# Tuning a nanobody against a Moabitevirus baseplate wedge subunit

The target is a baseplate wedge subunit from Moabitevirus, or possibly one domain of it. The nanobody's site combines strand residues with neighboring helices and loops, offering nonpolar side chains, charged groups and exposed backbone.

Target sequence: MATNLIDAMNNPGQPEYYSRGFYNIVEDHLQWLQDPINSNMYKVSGMEAHRYYGRFYAYLRDVVGANKPEYYYTILRVNNMTSPMQFDENWHEVLIPKDGKIDTLMEKYLAFKAG

Starting nanobody (VHH, 126 residues): EVQLVESGGGLVQAGGSLRLFCAASGFTYGGPPMAWLRQAPGKRREWVADIRYDGAANYADSVKDRFTISRDNAKNTVSLQMNSLKPEDTAIYFCARTNIFDSDLDYSDPDVYDYWGQGTQVTVSS

A model of the two together, with the target as the first chain:
Amino acid sequence: MATNLIDAMNNPGQPEYYSRGFYNIVEDHLQWLQDPINSNMYKVSGMEAHRYYGRFYAYLRDVVGANKPEYYYTILRVNNMTSPMQFDENWHEVLIPKDGKIDTLMEKYLAFKAG
Amino acid sequence: EVQLVESGGGLVQAGGSLRLFCAASGFTYGGPPMAWLRQAPGKRREWVADIRYDGAANYADSVKDRFTISRDNAKNTVSLQMNSLKPEDTAIYFCARTNIFDSDLDYSDPDVYDYWGQGTQVTVSS
Repeated sequence: MATNLIDAMNNPGQPEYYSRGFYNIVEDHLQWLQDPINSNMYKVSGMEAHRYYGRFYAYLRDVVGANKPEYYYTILRVNNMTSPMQFDENWHEVLIPKDGKIDTLMEKYLAFKAG
Repeated sequence: EVQLVESGGGLVQAGGSLRLFCAASGFTYGGPPMAWLRQAPGKRREWVADIRYDGAANYADSVKDRFTISRDNAKNTVSLQMNSLKPEDTAIYFCARTNIFDSDLDYSDPDVYDYWGQGTQVTVSS
């Protein structure tokens, strides 16, 4: 879909969210993000799982209303997926990091990178 | 931080119309349903209408066919068009939002909502 590609290219967020260094911080803190203090558990209906089969990022955009594509890989990993194609009818729940929690890890990364 | 700010309330004669607005800010995810609830003097808060991210809406029987809830996802606003107003519609109207994302949940239950605005007064004179 040209609209989705163009939107991602126009509003990708800070490039540091796509860096290996940031992904290492995310991996080191997955348990923290997965804690109920830091993430909400959202239920996935059977209709949603079917409609978005193999398309986790489309599910995030269209259903969760996640408008920051720079967060998508982190959310993927919080759910213990390694590819958005893994999303299927067996996913009855997803974890969605609470407001500001992904950015807290970015702040930590930027502080580490500056040192 | 999430903020919900209502506007558009006021005094109106019976049979008149008002449009309420709710401006939402500070939330990362737009998908959780949003709603209007109201509280008349001496009464419990009651659900009026809710709307999902895709625009699907539900209404309390008492306002069905008179009120229309709508949302603009680009502006993060929800509105309630209230027509054919009756004195019984007099209440403080609250905008509300849930952190829960469950299409099977009963959003007519006020207890499902996690965030609330300050409310806007609607007074309908006879």

Residues are numbered sequentially along each chain, not by an antibody scheme. In the starting model, CDR1 lies across target V64, G65 and A66 and reaches target D99, CDR2 meets target D62 and G65, and CDR3 rests against target Y42 and K43.

All structures and binding effects here are computed, and none has been tested by experiment. Each round mutates the current lead, initially the starting nanobody, and is judged against it.

## Round 1: Y29V

Y29V, in CDR1, is predicted to weaken binding greatly. The tyrosine packs against target V64, A66, I96 and P97 and hydrogen-bonds to the P97 backbone. The variant cannot be placed reliably, but valine lacks a hydroxyl and is probably too short to span this nonpolar patch.

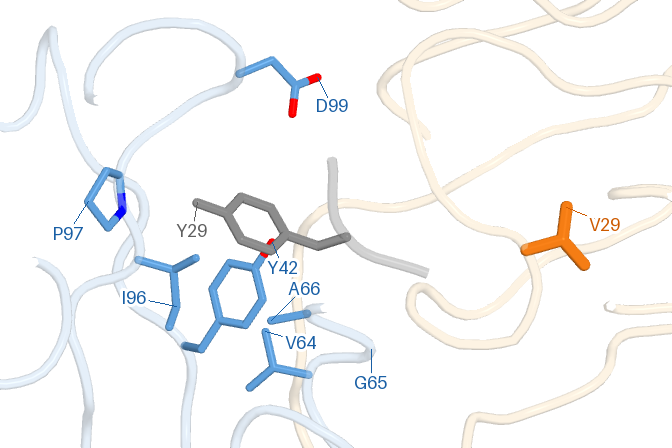
Y29V overlaid on the earlier pose, with the old side chain gray, the new one orange, and target residues including V64, I96 and P97 blue. Throughout, dashed lines are the polar contacts of just the one model drawn; a bond that most other predictions lack is treated as absent in the text.

## Round 2: D54N and T98P

Together, D54N in CDR2 and T98P in CDR3 are predicted to destabilize the complex severely. Neither original residue holds a steady target contact, and the variant's position is uncertain, so contacts offer no explanation. Proline may distort the base of CDR3, though its effect cannot be separated from the lost charge.

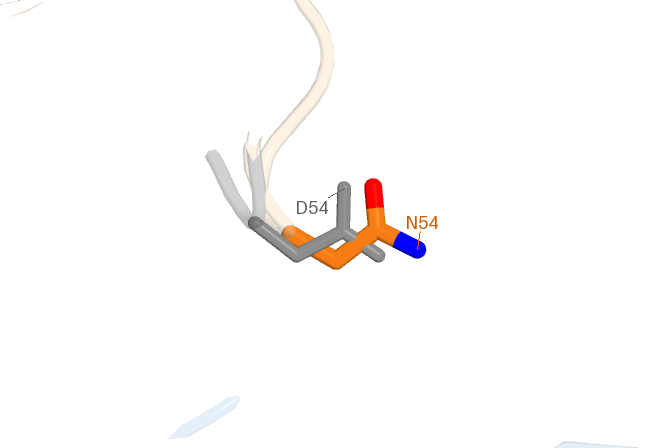
D54N overlaid on the earlier pose, with no target residue near enough to draw.

## Round 3: Y29I and G31V

With Y29I and G31V in CDR1, the nanobody is predicted to bind much worse. In the current lead, Y29 covers the nonpolar patch while G31 forms a backbone hydrogen bond with target V64. No dependable arrangement emerges for the variant. Losing the ring, restricting the glycine's backbone, or both could be responsible.

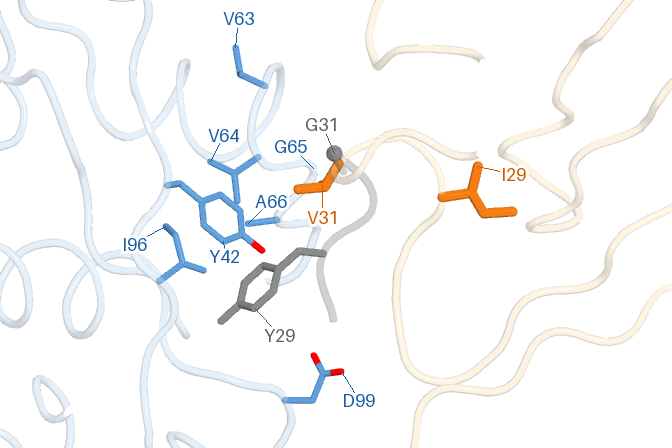
Y29I and G31V superimposed on the earlier pose near target V64, G65 and I96.

## Round 4: N99W

The CDR3 mutation N99W is predicted to weaken binding sharply. The asparagine only grazes target N40 and Y42, so it has little contact to lose. The variant's placement is unreliable, but tryptophan may be too bulky for this edge of the interface or for the loop itself.

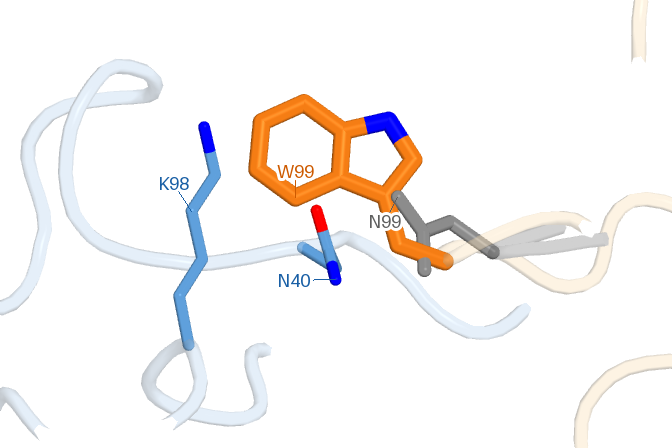
N99W beside target N40 and K98.

## Round 5: G30M and F101W

Pairing G30M in CDR1 with F101W in CDR3 is predicted to leave binding about the same. M30 keeps the backbone hydrogen bond with target G65 and adds one with V64. W101 retains packing on target Y42 and the backbone bond with K43, but loses V63.

Elsewhere, binder I100 gains packing on target N40, and binder D104 forms a salt bridge with target K43. These contacts bring no net benefit, and the pair is not kept.

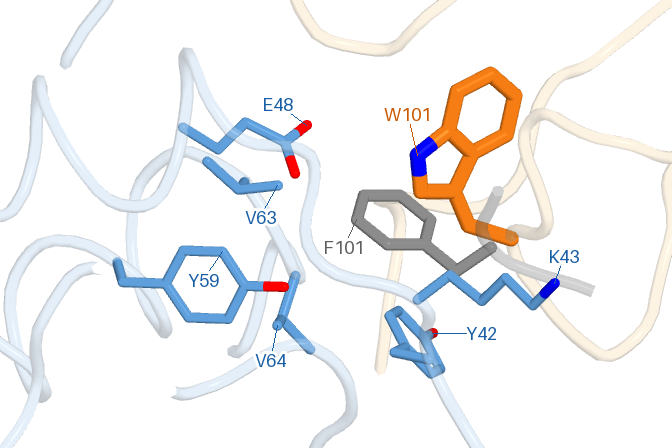
F101W among target Y42, K43 and V63.

## Round 6: Y29I

On its own, Y29I is predicted to destabilize the complex greatly, so it is damaging even without G31V. The model finds no convincing fit. Hydrophobicity alone seems insufficient, since isoleucine offers neither tyrosine's broad face for target V64, A66 and I96 nor its hydrogen bond to P97.

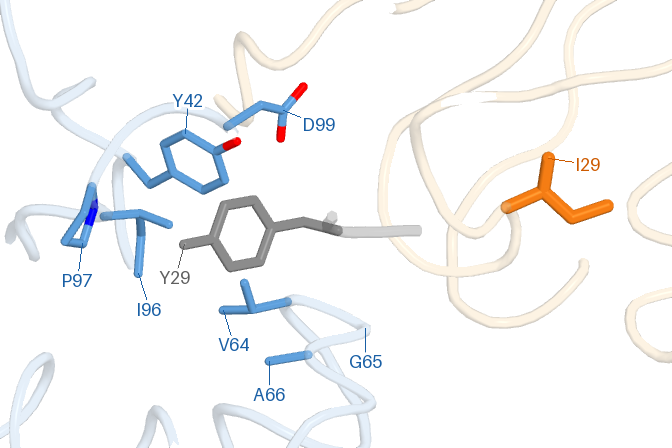
Y29I overlaid on the earlier pose near target A66, I96 and P97.

## Round 7: G30N

G30N is predicted to make little difference to binding. Like methionine, asparagine forms backbone hydrogen bonds with target V64 and G65, where glycine bonds only with G65. This CDR1 position probably tolerates different side chains because its main chain makes the contact. The current lead keeps G30.

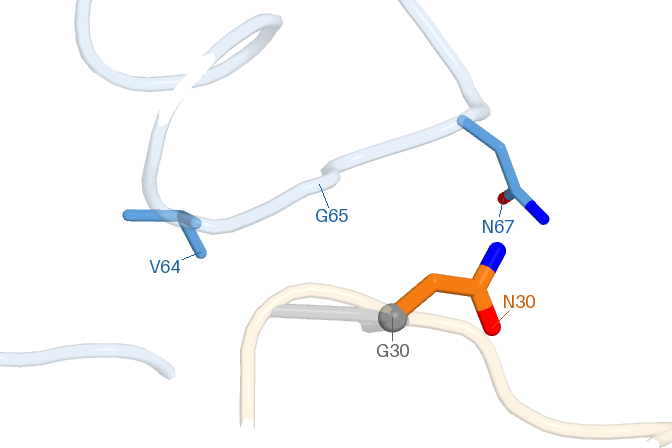
G30N next to target V64, G65 and N67.

## Round 8: F27T and Y29F

The CDR1 pair F27T and Y29F is predicted to bind far worse, with no trustworthy placement. Binder F27 only brushes target D99, whereas Y29 hydrogen-bonds to the backbone of target P97. Phenylalanine keeps the ring but lacks the hydroxyl, a plausible cause that this pair cannot distinguish from the effect of F27T.

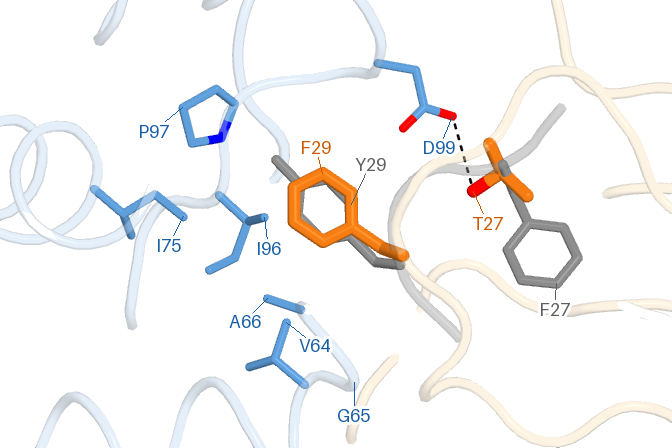
Y29F and F27T with target V64, I96, P97 and D99.

## Round 9: Y53P and S103G

Combining Y53P in CDR2 with S103G in CDR3 is predicted to weaken binding. Y53 lies against target D62 and G65, while S103 hardly reaches target S45. The new contacts are uncertain. Proline removes an aromatic packing surface and glycine may loosen CDR3, so either could contribute.

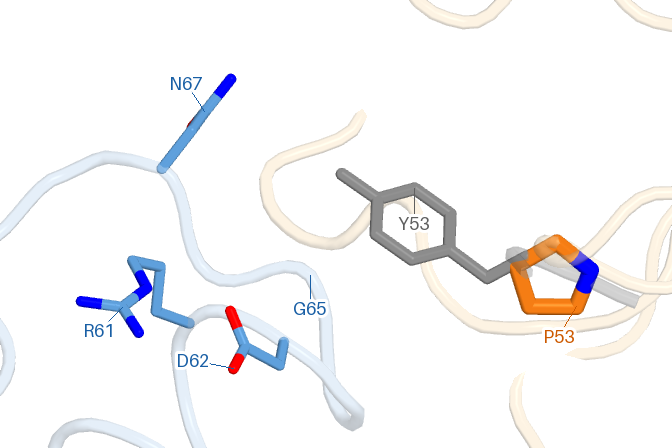
Y53P near target R61, D62 and G65.

## Round 10: T28S and N99H

T28S in CDR1 and N99H in CDR3 are together predicted to strengthen binding. Serine gives up threonine's packing on target Y71 and D99 but preserves the side-chain and backbone hydrogen bonds to that aspartate, suggesting that the hydroxyl matters more than the methyl group. Binder H99 packs against target N40, which asparagine only skimmed.

Neither mutation can take sole credit, and both enter the current lead.

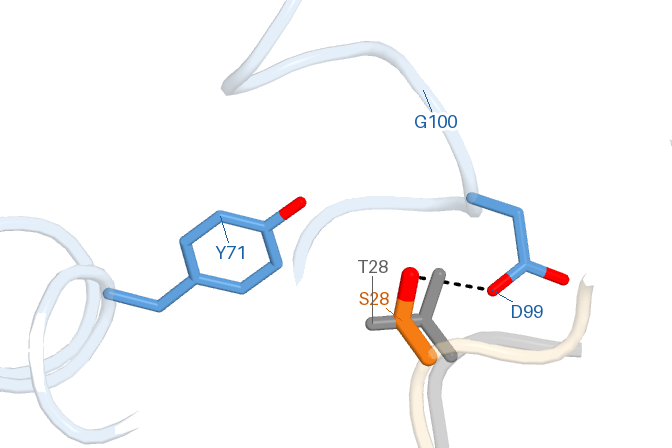
T28S beside target Y71, D99 and G100.

## Round 11: F101I

F101I, in CDR3, is predicted to stabilize the complex. Isoleucine preserves phenylalanine's packing on target Y42 and V63 and its backbone hydrogen bond with K43. Meanwhile, binder I100 gains packing on target N40 and Y42. The smaller hydrophobic side chain may let the loop settle more snugly along the target strand. F101I is carried forward.

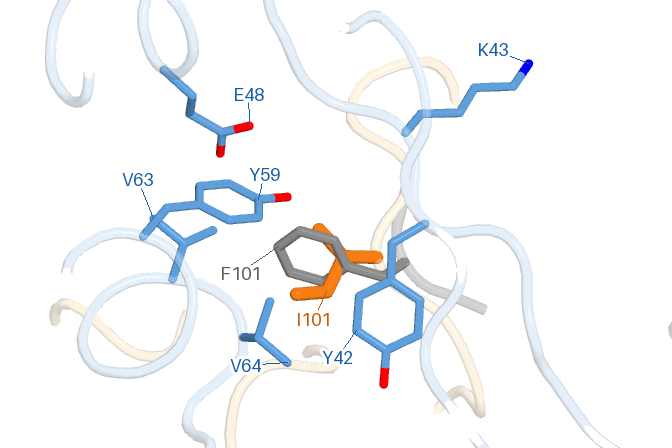
F101I among target Y42, K43, V63 and V64.

## Round 12: Y29L

The Y29L variant is predicted to bind much worse. Tyrosine's contacts with target V64, A66, I96 and P97 give way to an ill-defined interface. Leucine thus fares like valine and isoleucine, suggesting that this patch needs tyrosine's reach, flat ring or hydroxyl.

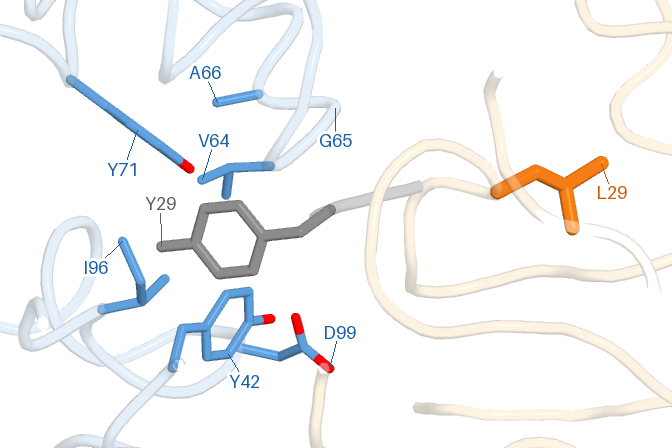
Y29L superimposed on the earlier pose near target V64, A66 and I96.

## Round 13: I100H

In CDR3, I100H is predicted to weaken binding. Isoleucine packs against target N40 and Y42, while the more polar histidine makes only glancing contact with Y42. Binder I101 also loses its backbone hydrogen bond with target K43.

Binder H99 gains a backbone hydrogen bond to target Y42, and I101 gains packing on target V64, but these apparently do not compensate. I100 stays.

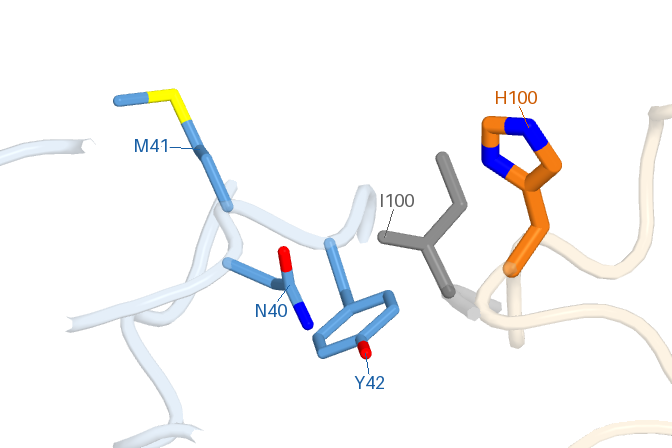
I100H alongside target N40, M41 and Y42.

## Round 14: G31R

G31R is predicted to destabilize the complex severely. The glycine bonds backbone to backbone with target V64, and the arginine variant has no reliable binding geometry. This stretch of CDR1 may have little room for a side chain, or may need a backbone shape that glycine adopts most easily.

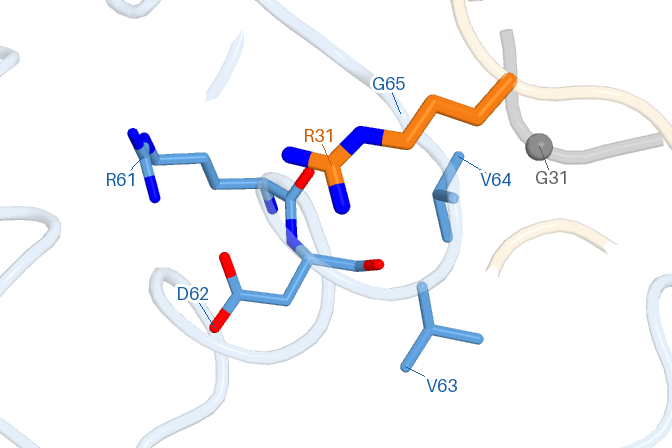
G31R overlaid on the earlier pose near target D62, V63 and V64.

## Round 15: H99A

With H99A in CDR3, the nanobody is predicted to bind better. In the current lead, histidine has a backbone hydrogen bond to target N40, whereas alanine only brushes N40 and Y42, so direct contacts do not explain the gain. A small side chain may help the loop position its neighbors. H99A joins the current lead.

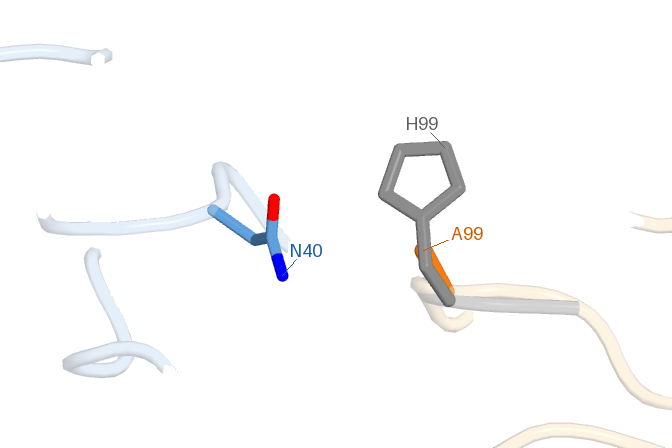
H99A beside target N40.

## Round 16: G31L and Y53N

G31L in CDR1 and Y53N in CDR2 are jointly predicted to weaken binding greatly. The variant cannot be positioned with confidence, leaving in doubt both G31's backbone bond with target V64 and Y53's packing on target D62 and G65. The result fits a need for glycine at binder position 31, although losing the aromatic ring may also matter.

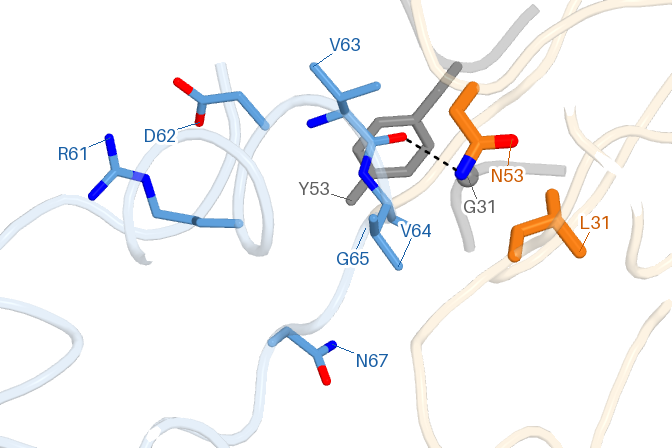
Y53N and G31L near target D62, V64 and G65.

## Round 17: F27N

The CDR1 mutation F27N is predicted to destabilize the complex. Both residues make only marginal contact with target D99, so the interface does not reveal why. Phenylalanine may support the loop from within the nanobody, in which case F27T could also have contributed in round 8.

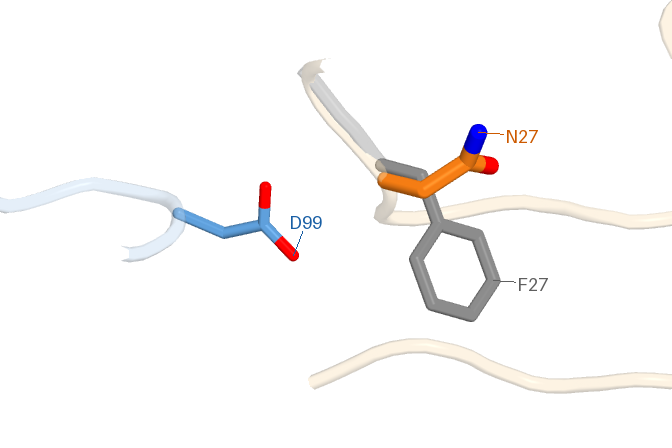
F27N next to target D99.

## Round 18: I101F

Restoring phenylalanine with I101F is predicted to weaken binding sharply. The ring still packs on target Y42 and V63, but the backbone hydrogen bond with K43 disappears, and new packing of binder S28 on target D99 does not make up for it.

Phenylalanine did form that bond in earlier designs, so its cost may depend on the surrounding loop, which now contains A99. I101 is retained.

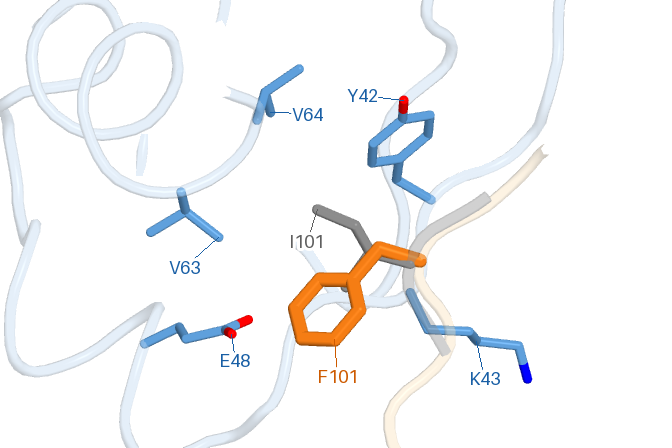
I101F among target Y42, K43 and V63.

## The resulting nanobody

The best design is the lead from round 15, carrying T28S, N99A and F101I relative to the start. It is predicted to bind far better than the starting nanobody, and its interface is modeled with confidence.

Final sequence: EVQLVESGGGLVQAGGSLRLFCAASGFSYGGPPMAWLRQAPGKRREWVADIRYDGAANYADSVKDRFTISRDNAKNTVSLQMNSLKPEDTAIYFCARTAIIDSDLDYSDPDVYDYWGQGTQVTVSS

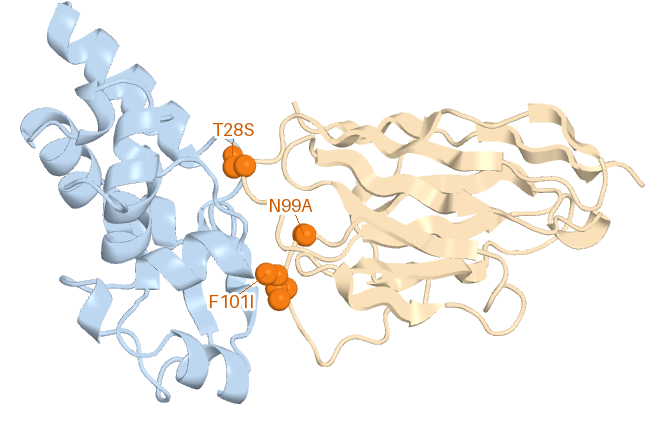
The final complex, with the target pale blue, the binder pale orange, and the side chains changed by T28S, N99A and F101I as orange spheres.

## What this target wants from a binder

In CDR1, the predictions favor tyrosine at position 29, covering target V64, A66, I96 and P97 and hydrogen-bonding to the P97 backbone. Around it they favor a small hydroxyl side chain at 28 for target D99, phenylalanine at 27 and glycine at 31. Position 30 binds through its backbone and is more permissive.

In CDR3, they favor alanine at 99 followed by isoleucines at 100 and 101, which together pack against target N40, Y42 and V63 while preserving the backbone bond with K43. Binder Y53 packs on target D62 and G65 and seems worth keeping, though it is only mutated in pairs. Binder V2, P32 and D102 also touch the target, but their preferences are untested.

The predictions argue against aliphatic replacements for binder Y29, bulky residues at 31, asparagine at 27, tryptophan at 99, histidine at 100 and a return to phenylalanine at 101. Overall, they favor an intact CDR1 anchor and a compact, hydrophobic CDR3 segment lying along the target strand.